# A nanobody against a DUF4160 protein

## The starting interface

The starting design was a 120-residue nanobody against a DUF4160 domain-containing protein from Candidatus Methanomethylicaceae.

Target: MPILYARFFLNGGDLYSKAKEVASSLNYAVASEDPGKGYIHLHKKDSGRTAHLHLYIGSGKDRGIAVEVRPGDEGLYMDYARQFIDGLKKAVG

Starting nanobody: QVQLQESGGGLVQAGGSLRLSCAASGSIRYIYFAGWYRQAPGKQRELVAHSEPGDTTFYADSVKGRFTISRDNAKNTVYLQMNSLKPEDTAVYYCNALIQGGDGDVGYYWGQGTQVTVSS

Residues are numbered sequentially along each chain, not by an antibody scheme. All structures and outcomes here were computed, and none was measured.

The nanobody's CDR1 lay against the target's Met1, Ile3, Lys37 and Tyr56, while CDR2 reached target Glu68 and Pro71. CDR3 ran along the target's strands, forming backbone hydrogen bonds with Tyr5 and Ser59 and a salt bridge from its Asp105 to target Arg7.

## CDR1 and the CDR3 tip

For this binder, Tyr32Asn in CDR1 was predicted to hinder binding. The tyrosine had rested against target Lys37 and Tyr56 and hydrogen-bonded to the Lys37 backbone. Asparagine kept only Tyr56, probably being too short to span both, and a new bond from binder Tyr30 to that backbone did not compensate.

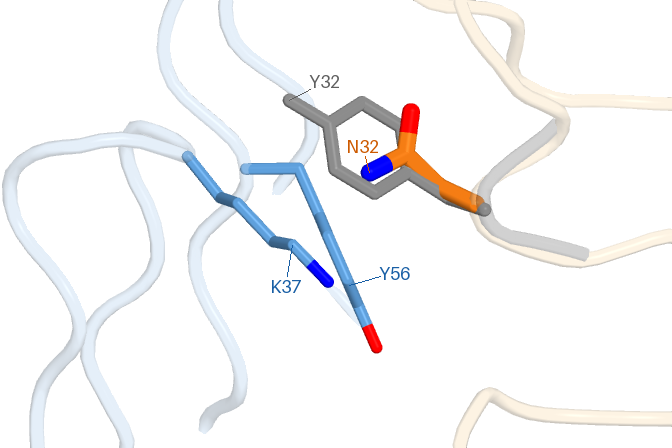
Tyr32Asn beside target Lys37 and Tyr56, with the old side chain gray, the new one orange and target residues blue. In every panel, a dashed line is a polar contact in that particular model; the discussion ignores those that don't recur across predictions.

With Phe33Val engineered into CDR1, the target was expected to find the binder a tighter partner. Phenylalanine had touched target Met1, Ile3 and Tyr56, whereas valine met only Tyr56. Binder His50 and Phe58, however, gained target Pro2 and Gly72, respectively, suggesting that the smaller side chain let CDR2 settle closer. This design became the running best.

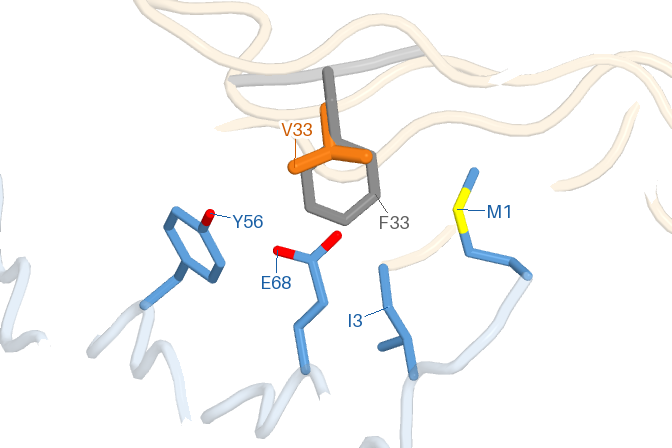
Phe33Val with target Met1, Ile3, Tyr56 and Glu68.

On prediction, Asp103Gln in CDR3 made binding weaker. The aspartate had formed a salt bridge with target Arg63, while neutral glutamine only grazed target Ser59 and Gly60. Binder Asp105 also lost its bridge to Arg7, so the cost may have been spread across the loop.

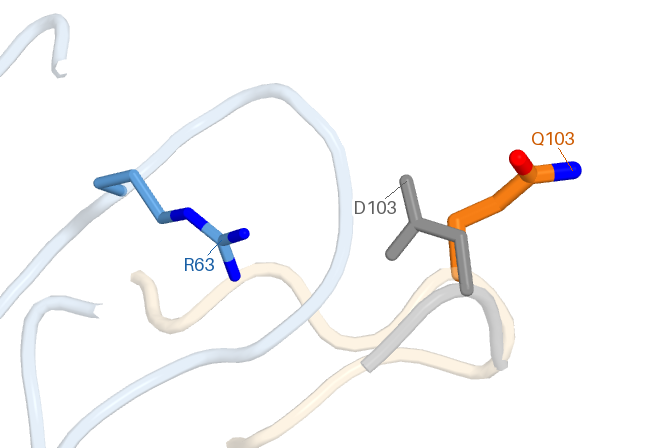
Asp103Gln with target Arg63.

The modelled complex with the Gly35Val variant held far less tightly than the running best. This CDR1 glycine had no steady target contact. Valine reached target Met1, but the recent Pro2 and Gly72 contacts and the bridge to Arg63 disappeared. Added bulk here probably pushed the partners out of register.

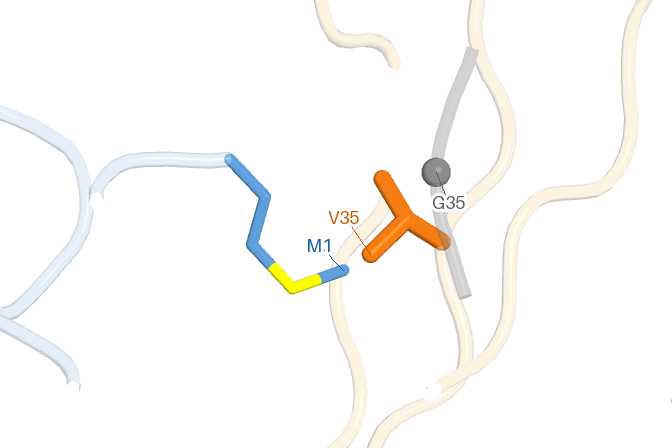
Gly35Val with target Met1.

## CDR3 along the target's strands

Val106Tyr was predicted to hinder binding severely. Valine had nestled against target Tyr56, Ile57 and Gly58 while its backbone bonded to Tyr5. The variant could not be placed reliably, so crowding by the large ring was a plausible but unconfirmed explanation.

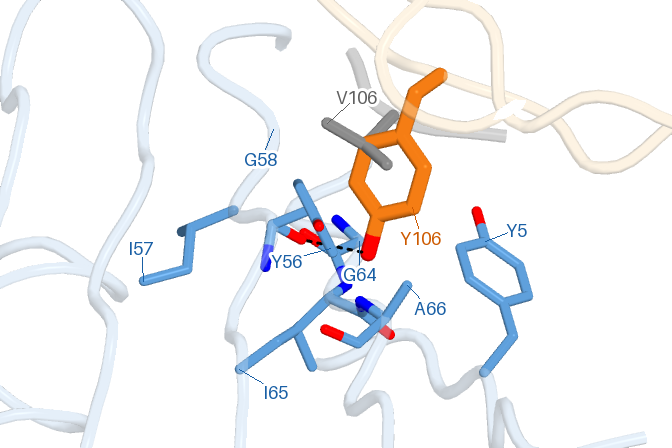
Val106Tyr with target Tyr5, Tyr56, Ile57, Gly58, Gly64, Ile65 and Ala66.

Given Gly35Ile and Val106Thr together, the binder was computed to be a far looser partner, again without a trustworthy pose. Isoleucine added bulk where valine had already fared badly, and threonine put a hydroxyl in place of a methyl at a well-packed position. Their effects could not be separated.

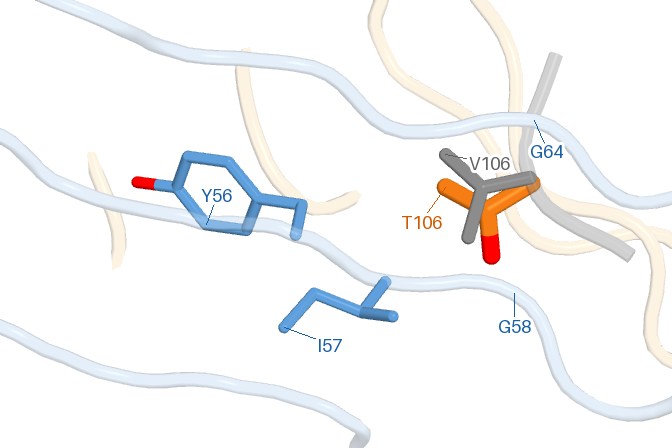
Val106Thr, with the variant laid onto the earlier design's pose, beside target Tyr56, Ile57, Gly58 and Gly64.

Leu98Val in CDR3 made predicted binding stronger. Valine retained leucine's contacts with target Tyr56 and Ala66 and added Ile3, suggesting that a compact, branched group suited this hydrophobic surface. The gain came even though binder His50 left Pro2 and Asp103 lost its bridge to Arg63, so that bridge was not indispensable. This design became the running best.

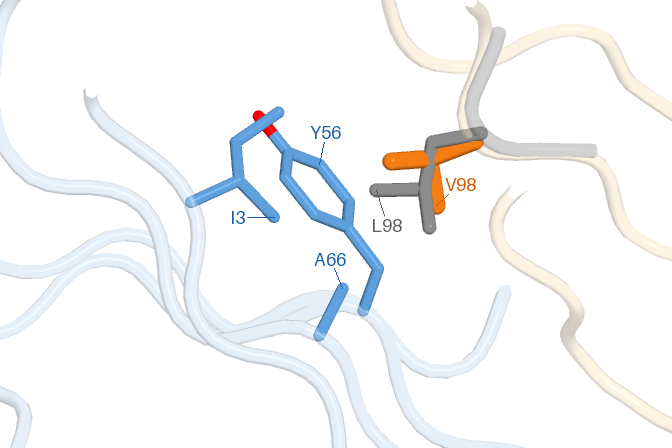
Leu98Val with target Ile3, Tyr56 and Ala66.

## CDR2 and the surrounding contacts

The variant carrying Tyr30Thr in CDR1 and Phe58Tyr in CDR2 was modelled to bind about as tightly as the running best. Thr30 gave up the tyrosine's contact with target Lys37, and binder Tyr32 stopped resting on that residue too. Tyr58 covered target Pro71 and Gly72 as phenylalanine had. Neither substitution was kept.

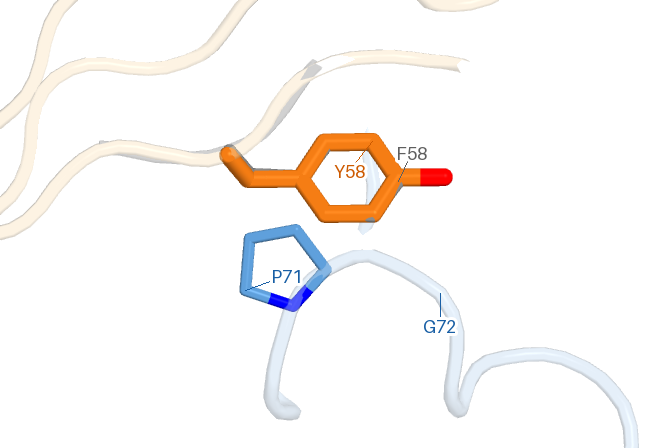
Phe58Tyr with target Pro71 and Gly72.

Phe58Trp with Val106Asn was predicted to hinder binding greatly. Tryptophan kept the old contacts and added a hydrogen bond to the target's Pro71 backbone. Asparagine gained hydrogen bonds with target Arg7 and Tyr56 but no longer packed against Tyr56 or Ile57, and binder Val98 also lost Tyr56. The new polar bonds may have been poor payment for hydrophobic packing, although neither substitution was tested alone.

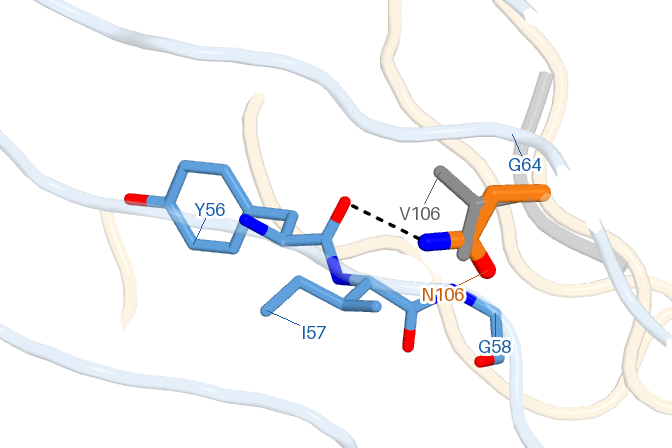
Val106Asn with target Tyr56, Ile57, Gly58 and Gly64.

With Phe58Tyr alone, the target was expected to find an essentially unchanged partner. The ring still lay on target Pro71 and Gly72, and the hydroxyl added no bond. This implied that Tyr30Thr had also mattered little in the earlier pairing. The running best stood.

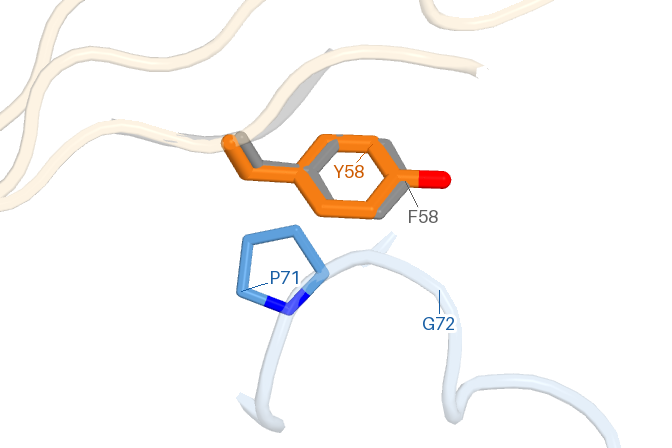
Phe58Tyr with target Pro71 and Gly72.

## The CDR3 base and the target's N-terminus

Together, Glu52Asp in CDR2 and Tyr108Phe in CDR3 made computed binding stronger. Asp52 remained near the like-charged target Glu68 and now packed against it, so repulsion was not obviously relieved. Phe108 kept target Ile3 and Tyr5 and added Met1, while binder His50 regained Pro2. Dropping the hydroxyl may have suited this nonpolar patch, but neither substitution could be credited separately. Both entered the running best.

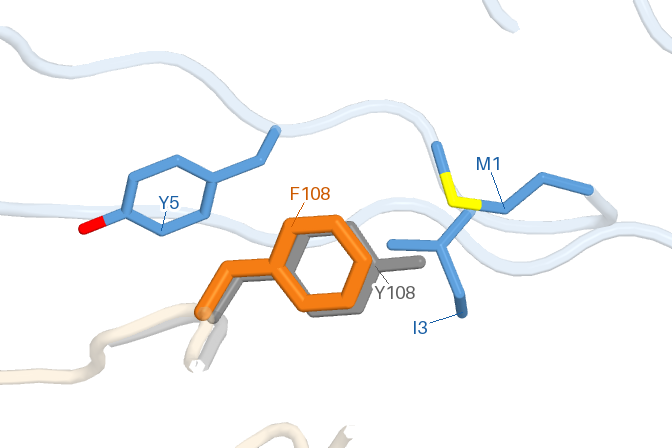
Tyr108Phe with target Met1, Ile3 and Tyr5.

The predicted complex with Gly107Asp and Phe108Pro was far less tight than that of the running best. Where glycine had only brushed target Tyr5, aspartate formed a salt bridge with Arg7. Proline, however, kept only Tyr5 of phenylalanine's partners, and binder Val98 lost Ile3 and Ala66. Lost packing or an altered backbone probably outweighed the new charge pair.

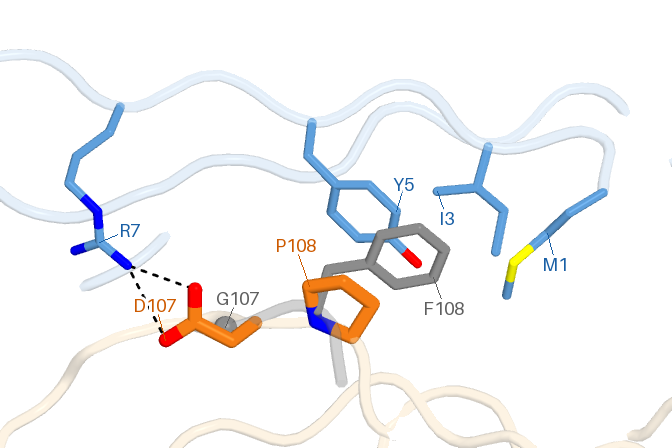
Phe108Pro and Gly107Asp with target Met1, Ile3, Tyr5 and Arg7.

Gly107Leu was predicted to hinder binding. Leucine merely skimmed target Tyr5 and Arg7. Binder Asp103 and Asp105 gained contact with Arg63, but Gly104 lost its backbone bond to Ser59, and CDR2 let go of Pro2 and Gly72. Both replacements at 107 were consistent with the loop needing glycine's conformational freedom.

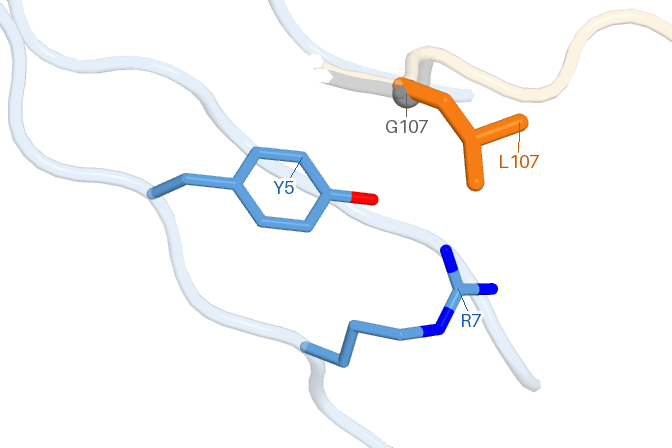
Gly107Leu with target Tyr5 and Arg7.

With Asn96Asp at the base of CDR3, the binder was modelled as a far looser partner, and no dependable pose emerged. Asparagine had only lightly touched target Met1, so its contacts did not explain the loss. Placing a charge in a sheltered spot may have been costly.

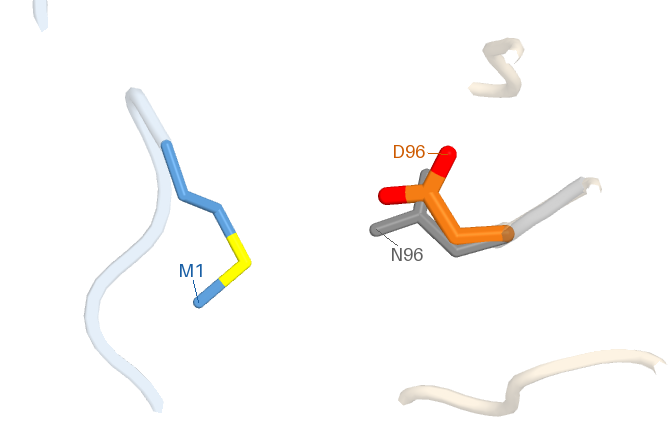
Asn96Asp, with the variant laid onto the earlier design's pose, beside target Met1.

## The CDR2 rim

On prediction, Thr56Asn in the binder's CDR2 made binding about the same. Neither side chain met the target steadily, so exchanging one small polar group for another probably had little to act on. It was not kept.

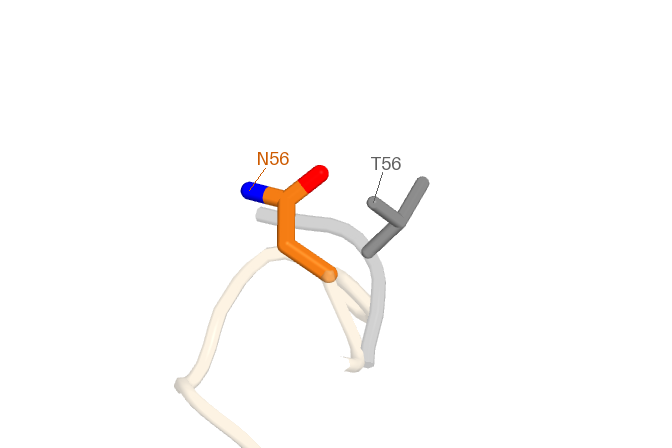
Thr56Asn, with no target residue close enough to be drawn.

The variant combining Phe58Tyr with Ile99Thr in CDR3 was computed to bind about as tightly as the running best. Tyr58 again covered target Pro71 and Gly72, and position 99 made no steady target contact before or after. Binder His50 and Asp52 lost their packing against Pro2 and Glu68 without evident cost. Neither substitution was retained.

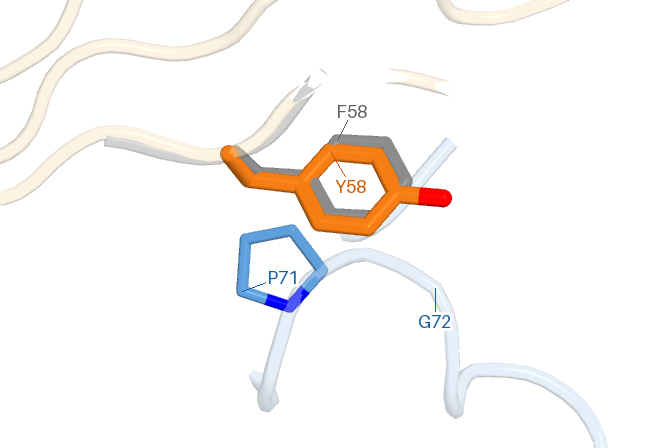
Phe58Tyr with target Pro71 and Gly72.

## The whole interface

The best design overall carried Phe33Val, Glu52Asp, Leu98Val and Tyr108Phe. Its interface was modelled with confidence, and its predicted binding was far better than the starting design's.

Final nanobody: QVQLQESGGGLVQAGGSLRLSCAASGSIRYIYVAGWYRQAPGKQRELVAHSDPGDTTFYADSVKGRFTISRDNAKNTVYLQMNSLKPEDTAVYYCNAVIQGGDGDVGFYWGQGTQVTVSS

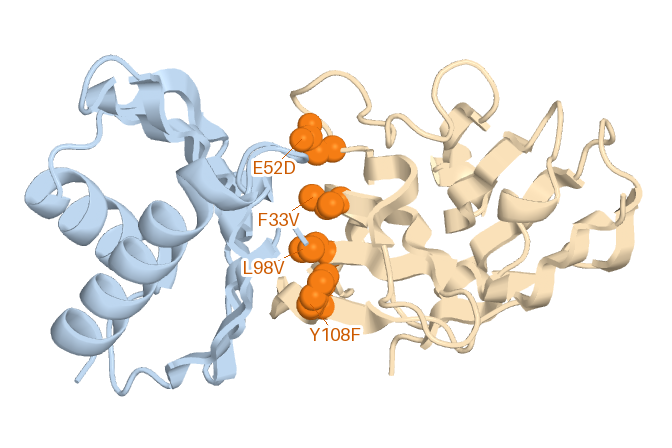
The final complex, with the target pale blue, the binder pale orange and side chains differing from the start as orange spheres.

The predictions favored close hydrophobic packing over the target's Met1, Ile3, Tyr5 and Tyr56. In the binder, that meant compact valines at 33, 98 and 106, phenylalanine at 108 (adopted together with Asp52), and Tyr32 spanning target Lys37 and Tyr56. Either phenylalanine or tyrosine served at binder position 58, over target Pro71. The favored pose also kept CDR3's backbone bonds to target Tyr5 and Ser59 and the Asp105 bridge to Arg7, with aspartate preferred to glutamine at 103.

Binder positions 30, 56 and 99 tolerated the substitutions tried. The predictions argued against side chains at Gly35 or Gly107, a negative charge at 96, and a large ring at 106. Designs with a polar residue at 106 or proline at 108 also fared poorly, though only in combinations. New hydrogen bonds and salt bridges did not rescue designs that lost hydrophobic packing.